# A nanobody against a DUF6922 protein, change by change

The surface our nanobody covers is mostly helical, with short connecting loops, and mixes aromatic, aliphatic and charged side chains. It belongs to a DUF6922 domain-containing protein from the Microgenomates group. Nothing here is measured: the structures and all effects on binding are a model's predictions.

Target sequence: MALPKFLQPCFPSYNVKNLDRNLDRKLIITEILNYGTERDLGWLTKTYSKKDLEQVLSKPEKGVWLKDVLAYWQKILGLKINRNDFQKAILDIHPHF

Starting nanobody: QVQLVETGGGLVQPGGSLKLSCAASGSVSGLVARGWYRQAPGKQRELVATMMGGYIINSEDSVKGRFTISRDNAKNTVYLQMNSLKPEDTAVYYCNAYSKEGGAREYWGQGTQVTVSS

Here is the predicted structure of the unmutated complex.
């Protein structure tokens, strides 16, 4: 089943019509937790379980996470992300690199 | 900027109830999580409950079922209904909100005292 159109701002590199809720779940959870509004989180939490979110956050995708966002979700969900995994997950958006 | 104002704290007997309110004002459109923390004397501040989309996250099993977080979006207000209060619930209760707007930031209220005593 295709993603709702209102989620498109969370996916600058993808067309949400081409994403699959099951096959692309790690990407979808990651991008919405990173960039989503309250409405987007409402959809996310209706679509995926708390354990699904925790699994994605516990093994965060390399190089895509906003540092303060990942730290916040780790805190409120009571997760202990390995320090090296946390650091490797952080997006470096400085264009001079 | 977001301002958070707690009300509803006070002195209550064991077994009693209180309802805390937290009104948010300012740049509220970026808020994505809202909740309550508490800090008892001599202890670290701890999460009581937070709303994350449709999930409610409670950090302490002993408060599950006694405390209920809710919200009124028209008033930008979250509530903490506390029932069957015990002396160990005595603490300063802080409202918290998380915003992704302006570089991802947590906001805190001033705190409201809840005292459960005979």
């Amino acid at each position: 089943m295709a993603l709702p159109k209102f989620l498109q701002p969370c996916f600058p590199s993808y067309n949400v019509k081409n994403l699959d809720r099951n096959l692309d779940r790690k990407l979808i959870i990651t991008e919405i937790l990173n960039y989503g509004t309250e409405r987007d989180l409402g959809w996310l939490t209706k679509t995926y379980s708390k354990k699904d979110l925790e699994q994605v956050l516990s093994k965060p995708e390399k190089g895509v996470w906003l540092k303060d966002v990942l730290a916040y979700w780790q805190k409120i969900l009571g997760l202990k992300i390995n320090r090296n995994d946390f650091q490797k997950a952080i997006l470096d958006i400085h264009p001079h690199f | 900027q977001v301002q958070l104002v707690e009300t509803g704290g006070g002195l209550v007997q064991p077994g009693g109830s209180l309802k805390l309110s937290c009104a948010a004002s300012g740049s509220v459109s970026g808020l994505v999580a809202r909740g309550w923390y508490r800090q008892a004397p001599g202890k670290q501040r701890e999460l009581v409950a937070t709303m994350m989309g449709g999930y409610i996250i409670n950090s302490e099993d002993s408060v599950k079922g006694r405390f209920t977080i809710s919200r009124d979006n028209a008033k930008n207000t979250v509530y903490l209904q506390m029932n069957s209060l015990k002396p160990e619930d005595t603490a300063v209760y802080y409202c918290n909100a998380y915003s992704k707007e302006g570089g991802a930031r947590e906001y805190w209220g001033q705190g409201t005292q809840v005292t459960v005593s005979s």

Numbering runs sequentially along each chain, without an antibody scheme. Every change is to the binder, and we compare each step with the reference, the best design so far.

## Step 1: Ala104 to Leu

We begin in CDR3, where Ala104 only grazes the target's Asp68 and Val69. Leucine is predicted to destabilize the complex greatly. It does pack against the target's Asp68 and Tyr72, so added contact alone is no guarantee; perhaps the loop accommodates it poorly.

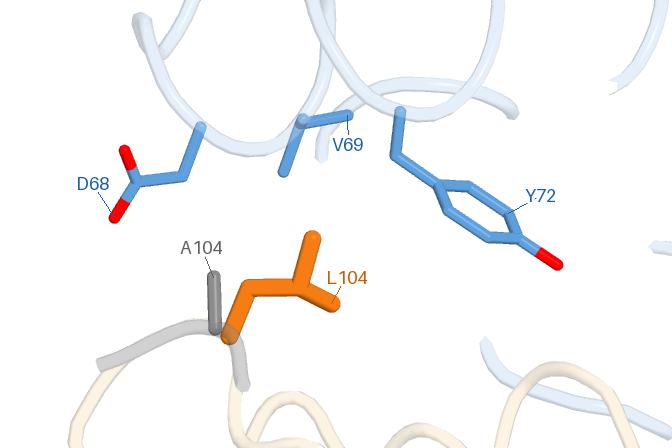
Ala104 to Leu near the target's Asp68, Val69 and Tyr72, with the old side chain gray, the new one orange and target residues blue. The close-ups each come from a single predicted structure, whose polar contacts are dashed; the description keeps to bonds found in a majority of the models.

## Step 2: Leu31 to Tyr, Gly53 to Arg, Tyr98 to Val, Glu106 to Phe

Leu31 in CDR1 brushes the target's Glu38, and Gly53 in CDR2 its Leu41, Gly42 and Thr45. In CDR3, Tyr98 and Glu106 rest on the target's Tyr72, and Glu106 forms a salt bridge with its Lys75. Together, the changes are predicted to destabilize the complex severely. No reliable pose emerges, and we cannot single out a cause.

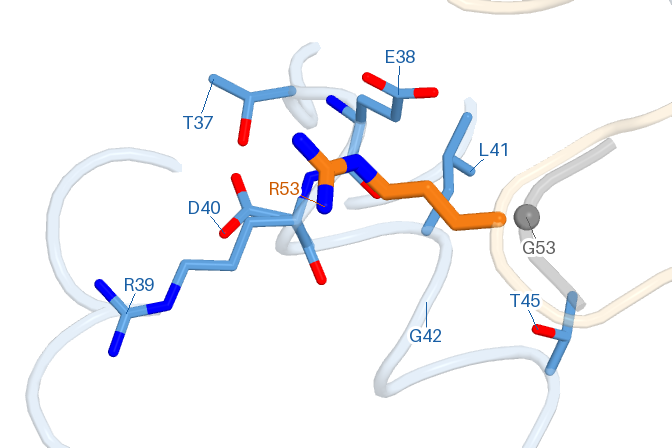
Gly53 to Arg, laid onto the earlier pose, near the target's Glu38, Leu41, Gly42 and Thr45.

## Step 3: Thr50 to Tyr, Gly54 to Ser

In CDR2, Thr50 lies against the target's Ile76, and the Gly54 backbone hydrogen-bonds to its Thr45. The prediction is a much less stable complex. Yet Tyr50 hydrogen-bonds to the target's Tyr72, and Ser54 adds bonds to its Thr45. The binder's Ala33 loses that same Tyr72, so the new ring may be displacing a neighbor.

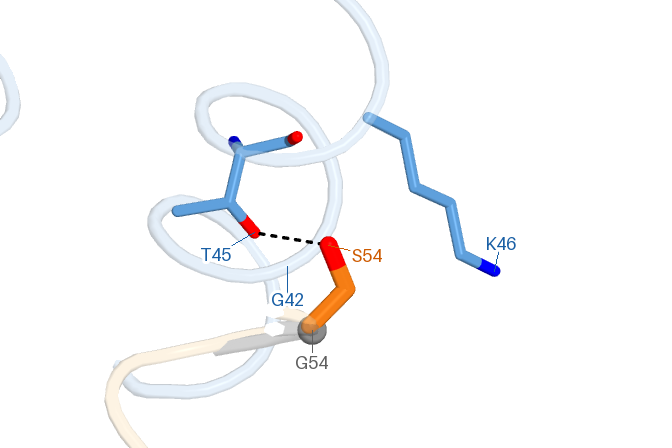
Gly54 to Ser beside the target's Gly42, Thr45 and Lys46.

## Step 4: Glu106 to Gln

Glu106, with its hold on the target's Tyr72 and Lys75, now changes alone. Glutamine is predicted to destabilize the complex. Similar in size but neutral, it keeps the packing and loses the salt bridge, which suggests that the charge matters.

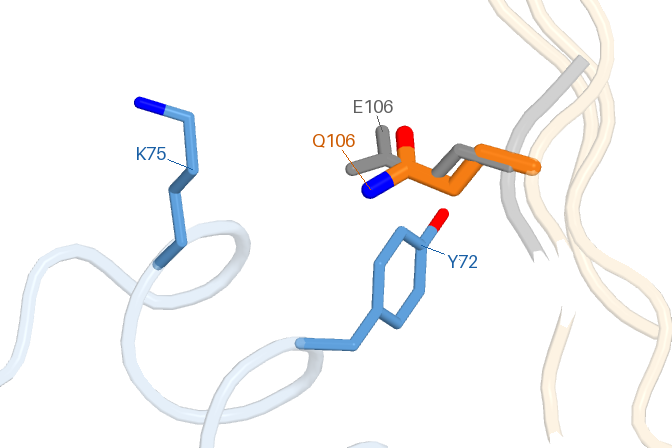
Glu106 to Gln beside the target's Tyr72 and Lys75.

## Step 5: Val32 to Ile, Gly54 to Val, Tyr55 to Phe, Ile57 to Val

Val32 in CDR1 touches the target's Thr37, Leu41 and Trp73, and Gly54 its Thr45. In CDR2, Tyr55 packs and hydrogen-bonds along the target's Thr45 to Lys50, while Ile57 covers its Ile76 and Leu77. The computed effect is destabilizing. Ile32 keeps its partners and Val54 adds packing, but Phe55 lacks the hydroxyl for those bonds and the shorter Val57 hardly reaches the target. Either loss could contribute.

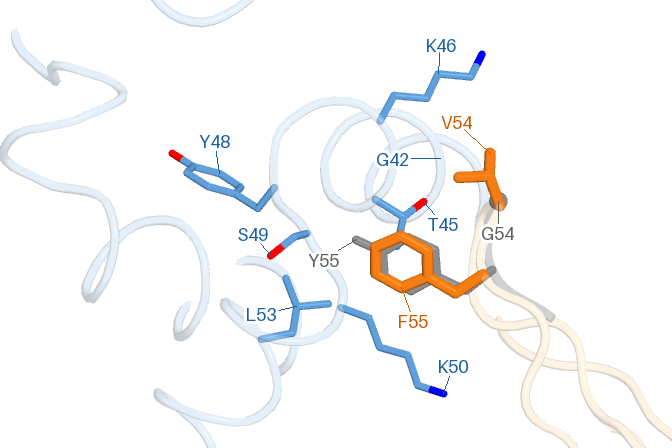
Tyr55 to Phe and Gly54 to Val along the target's Thr45, Lys46, Ser49, Lys50 and Leu53.

## Step 6: Ile57 to Thr, Ala104 to Gly

Ile57 sits on the target's Ile76 and Leu77; Ala104 skims its Asp68 and Val69. Predicted stability is essentially unchanged, and we keep the reference. Thr57 trades hydrophobic packing for a hydrogen bond to the target's Lys50, possibly an even exchange, while Gly104 has little contact to lose.

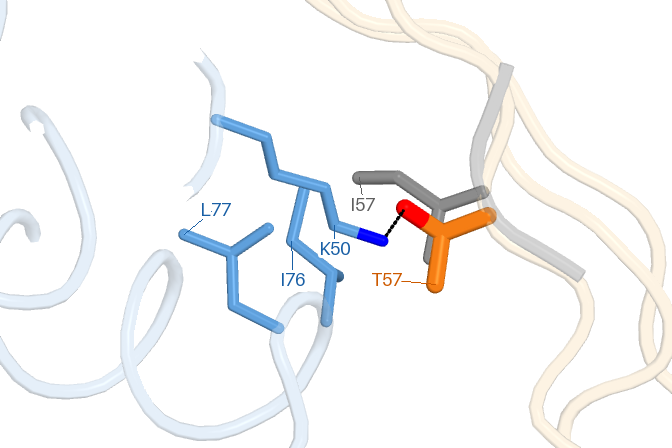
Ile57 to Thr near the target's Lys50, Ile76 and Leu77.

## Step 7: Val32 to Phe, Met52 to Ile, Ile57 to Met, Glu106 to Asp

Val32 and CDR2's Met52 share the target's Trp73, Ile57 meets its Ile76 and Leu77, and Glu106 its Tyr72 and Lys75. This set is predicted to destabilize the complex sharply. Ile52 gains hydrophobic partners, but Phe32 leaves the tryptophan, Met57 loses its packing, and Asp106 keeps only the salt bridge. Those losses may outweigh the gain.

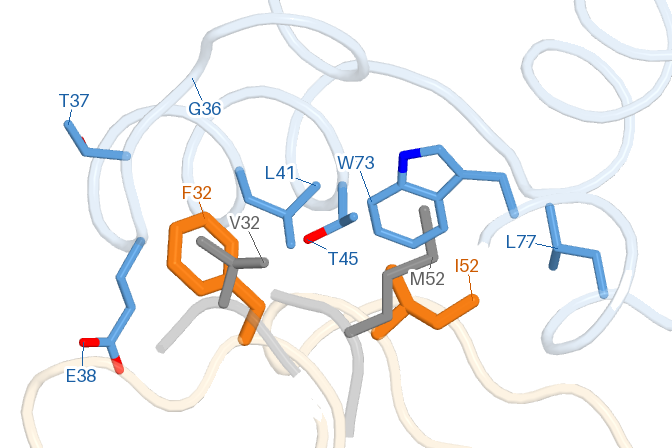
Met52 to Ile and Val32 to Phe around the target's Thr37, Glu38, Leu41, Trp73 and Leu77.

## Step 8: Thr50 to Tyr, Gly54 to Leu

We return to Thr50, on the target's Ile76, and Gly54, bonded to its Thr45. The pair is predicted to destabilize the complex, though less than the serine version. Leu54 packs on the target's Thr45 and Lys46, while the binder's Ala33 again loses the target's Tyr72. Tyr50, common to both variants, is a suspect, but it is never tested alone.

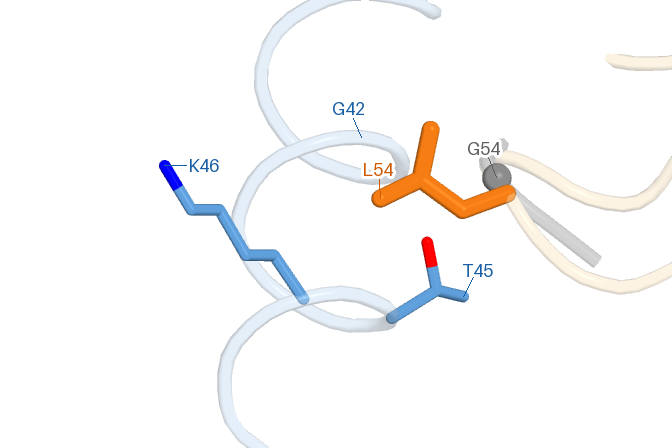
Gly54 to Leu beside the target's Gly42, Thr45 and Lys46.

## Step 9: Glu106 to Phe

Glu106 again starts against the target's Tyr72 and Lys75. With phenylalanine, we see a large predicted destabilization and no trustworthy pose. Losing the charge while adding a bulky ring plausibly explains why it fares worse than glutamine, and this change could account for step 2 by itself.

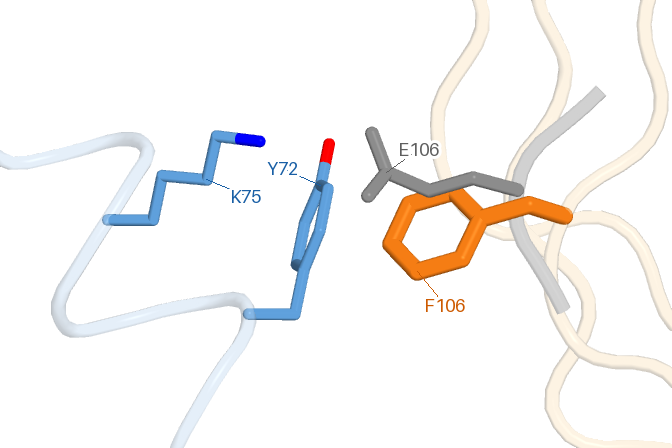
Glu106 to Phe with the target's Tyr72 and Lys75.

## Step 10: Lys100 to Leu

Lys100 in CDR3 hydrogen-bonds to the target's backbone at Ile32, Leu33 and Gly36. Leucine is predicted to stabilize the complex, and this design becomes the reference. Leu100 packs against the target's Asn34, Tyr35, Gly36 and Val69, and the binder's Tyr98 gains a bond to the backbone of the target's Asp68. Pulling a charged amine out of water is costly, and the lysine's bonds may not have repaid that cost.

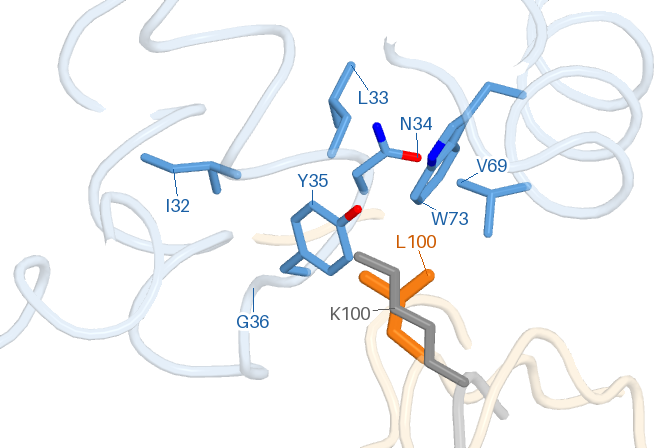
Lys100 to Leu among the target's Ile32 to Gly36 and Val69.

## Step 11: Ser29 to Asp, Tyr55 to Met, Ile57 to Lys, Leu100 to Ser

Ser29 in CDR1 lightly touches the target's Thr37 and Glu38. Tyr55 lies along its Thr45 to Lys50, Ile57 on its Leu77, and Leu100 around its Tyr35. The complex is predicted to be far less stable, and its pose is uncertain. Lost packing could be responsible, as could like charges near the target's Glu38 and Lys50.

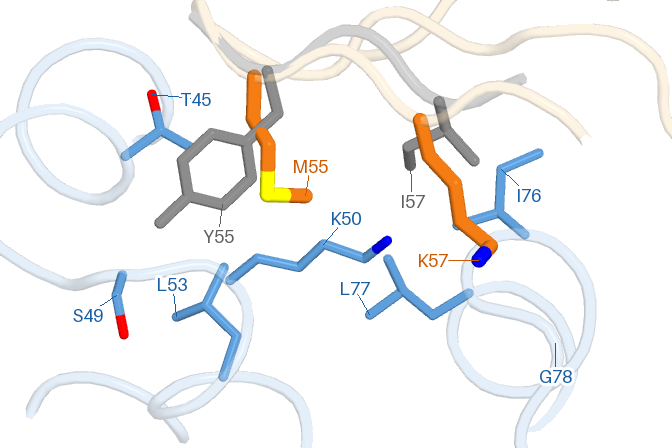
Tyr55 to Met and Ile57 to Lys near the target's Thr45, Lys50, Leu53 and Leu77.

## Step 12: Leu31 to Ile, Gly54 to Glu

Leu31 just reaches the target's Glu38, and Gly54 has its backbone bond to the target's Thr45. These changes are predicted to stabilize the complex, so both go forward. Ile31 remains peripheral. Glu54 keeps the bond and packs on the target's Lys46, while the binder's Arg34 gains a salt bridge with the target's Glu38. An acid beside a lysine may help, although that pair forms no salt bridge and neither change is isolated.

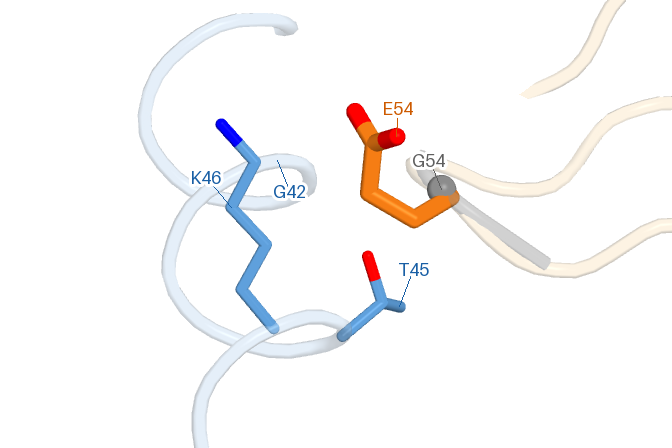
Gly54 to Glu beside the target's Gly42, Thr45 and Lys46.

## Step 13: Thr50 to Ile, Tyr55 to His

Thr50 now only brushes the target's Ile76. Tyr55 packs on its Thr45, Ser49, Lys50 and Leu53 and bonds to its backbone from Tyr48 to Lys50. A large destabilization is predicted. The pose shifts, Ile50 makes little contact, and His55 settles on the target's Thr45 and Lys46, perhaps too short to span the tyrosine's site.

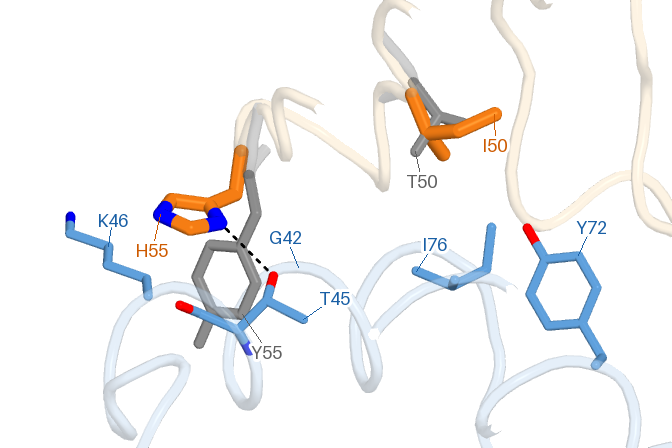
Tyr55 to His and Thr50 to Ile, with the old binder laid onto the new pose, near the target's Thr45, Lys46, Tyr72 and Ile76.

## Step 14: Arg34 to Tyr, Thr50 to Ile, Glu54 to Ser, Tyr55 to Gly

Arg34 in CDR1 pairs with the target's Glu38, Thr50 grazes its Ile76, and Glu54 and Tyr55 cover its Thr45 to Leu53. The four are predicted to destabilize the complex heavily. The model cannot place the binder with confidence, plausibly because a salt bridge and much of CDR2's packing disappear together.

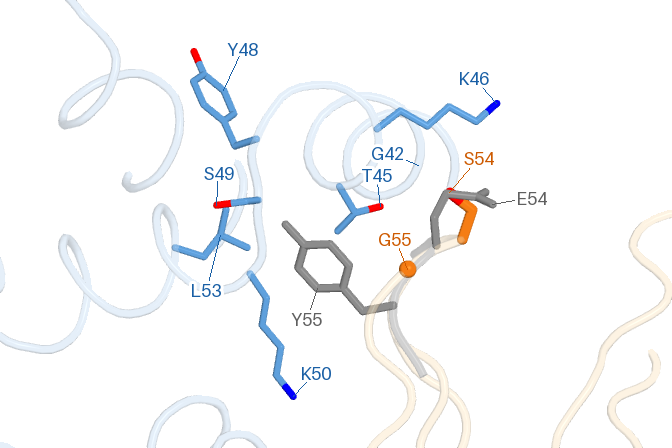
Tyr55 to Gly and Glu54 to Ser, laid onto the earlier pose, near the target's Thr45, Lys46 and Tyr48 to Lys50.

## Step 15: Tyr55 to Ile, Tyr98 to Phe

Both tyrosines pack and bond to target backbone: Tyr55 around the target's Lys50, and Tyr98 at its Tyr72 and Asp68. Predicted stability holds about level, so the reference stays. The hydrogen bonds go, but Ile55 still packs on the target's Thr45 and Lys50, and Phe98 adds its Val69. Packing may suffice, or one change may offset the other.

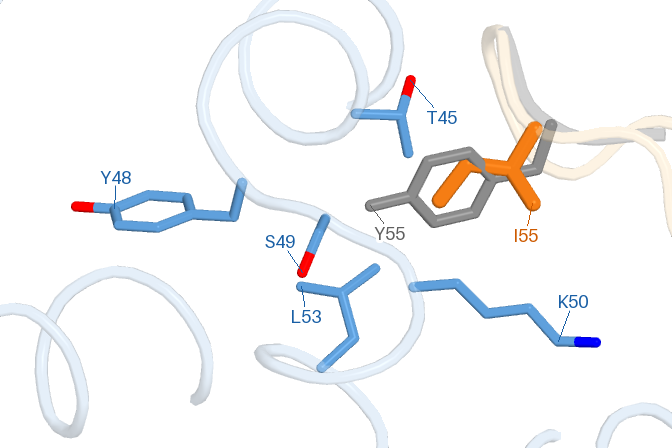
Tyr55 to Ile near the target's Thr45, Tyr48, Ser49, Lys50 and Leu53.

## Step 16: Arg34 to Met, Met52 to Pro, Tyr98 to Phe, Ala104 to Pro

Arg34 pairs with the target's Glu38, and Met52 touches its Leu41, Trp73 and Leu77. Tyr98 engages its Asp68 and Tyr72, while Ala104 skims its Val69. The combination is predicted to stabilize the complex, and all four enter the reference.

Met34 has no lasting contact. Pro52 packs on the target's Trp73 and Ile76, Phe98 on its Val69 and Tyr72, and Pro104 on its Leu66, Asp68 and Val69. The binder's Tyr37 and Ile56 gain hydrogen bonds to the target's Lys75 and Lys50, respectively. The prolines may stiffen their loops while adding compact packing, but we cannot divide the credit.

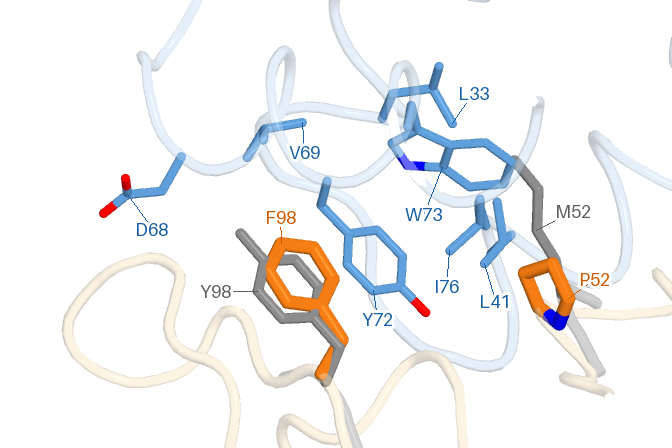
Met52 to Pro and Tyr98 to Phe against the target's Val69, Tyr72, Trp73 and Ile76.

## Step 17: Glu54 to Asp

Glu54 packs on the target's Gly42, Thr45 and Lys46 and retains its backbone bond. Shortening it leaves the predicted stability much the same, and the reference keeps glutamate. Asp54 preserves the charge, the bond and the lysine contact, so the extra reach seems dispensable.

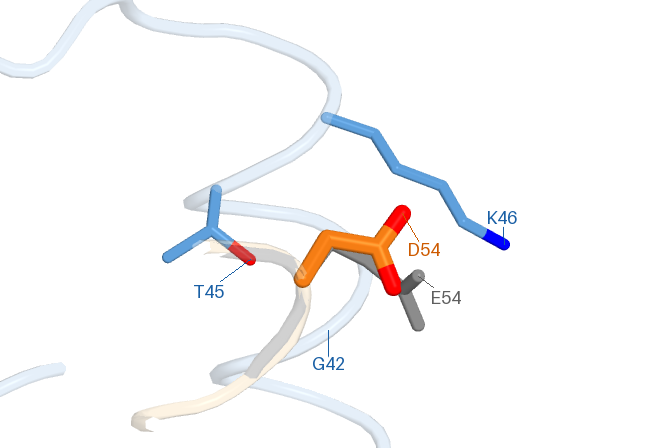
Glu54 to Asp beside the target's Gly42, Thr45 and Lys46.

## Step 18: Leu100 to Pro, Pro104 to Ala

Leu100 rests on the target's Tyr35, and Pro104 on its Leu66, Asp68 and Val69. Changing both is predicted to destabilize the complex. Pro100 makes only glancing contacts and Ala104 no steady ones, so lost CDR3 packing is the likely reason.

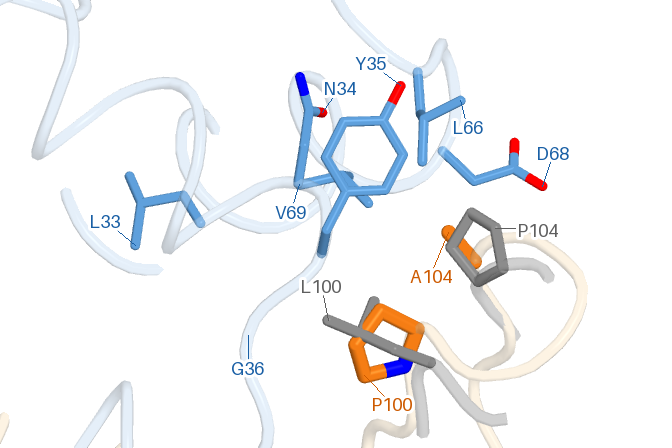
Leu100 to Pro and Pro104 to Ala near the target's Tyr35, Leu66, Asp68 and Val69.

## What this target wants

The best design comes from step 16 and carries Ile31, Met34, Pro52, Glu54, Phe98, Leu100 and Pro104. Its complex is predicted to be far more stable than the starting one, with a confidently modelled interface.

Final nanobody: QVQLVETGGGLVQPGGSLKLSCAASGSVSGIVAMGWYRQAPGKQRELVATMPGEYIINSEDSVKGRFTISRDNAKNTVYLQMNSLKPEDTAVYYCNAFSLEGGPREYWGQGTQVTVSS

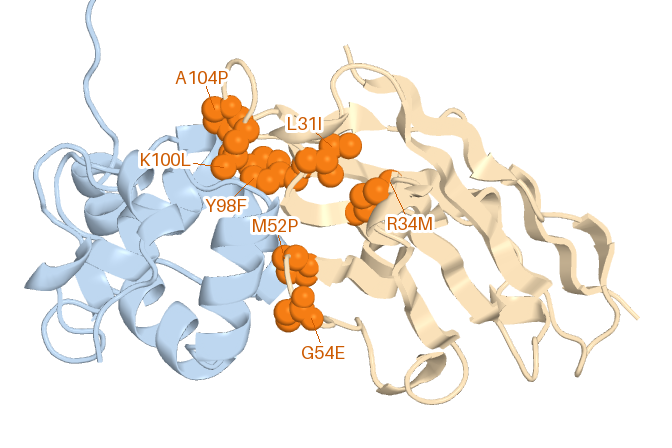
The final complex, with the target pale blue, the binder pale orange and side chains that differ from the start as orange spheres.

The predictions favor nonpolar cover for the target's Val69, Tyr72, Trp73 and Ile76, supplied chiefly by the binder's Ala33, Pro52, Ile57, Phe98 and Pro104. The clearest preferences, from single changes, are for binder Leu100 over lysine beside the target's Tyr35, and for binder Glu106 opposite the target's Lys75.

In CDR2, either acid suits binder position 54, beside the target's Lys46. Position 55 is well served by tyrosine lying along the target's Thr45 to Leu53, although isoleucine is tolerated alongside Phe98.

The predictions argue against removing the charge at binder position 106 or placing leucine at 104. Less certainly, since these changes come in groups, they disfavor enlarging Thr50, putting histidine or glycine at 55, and giving up the packing at 100 and 104 together.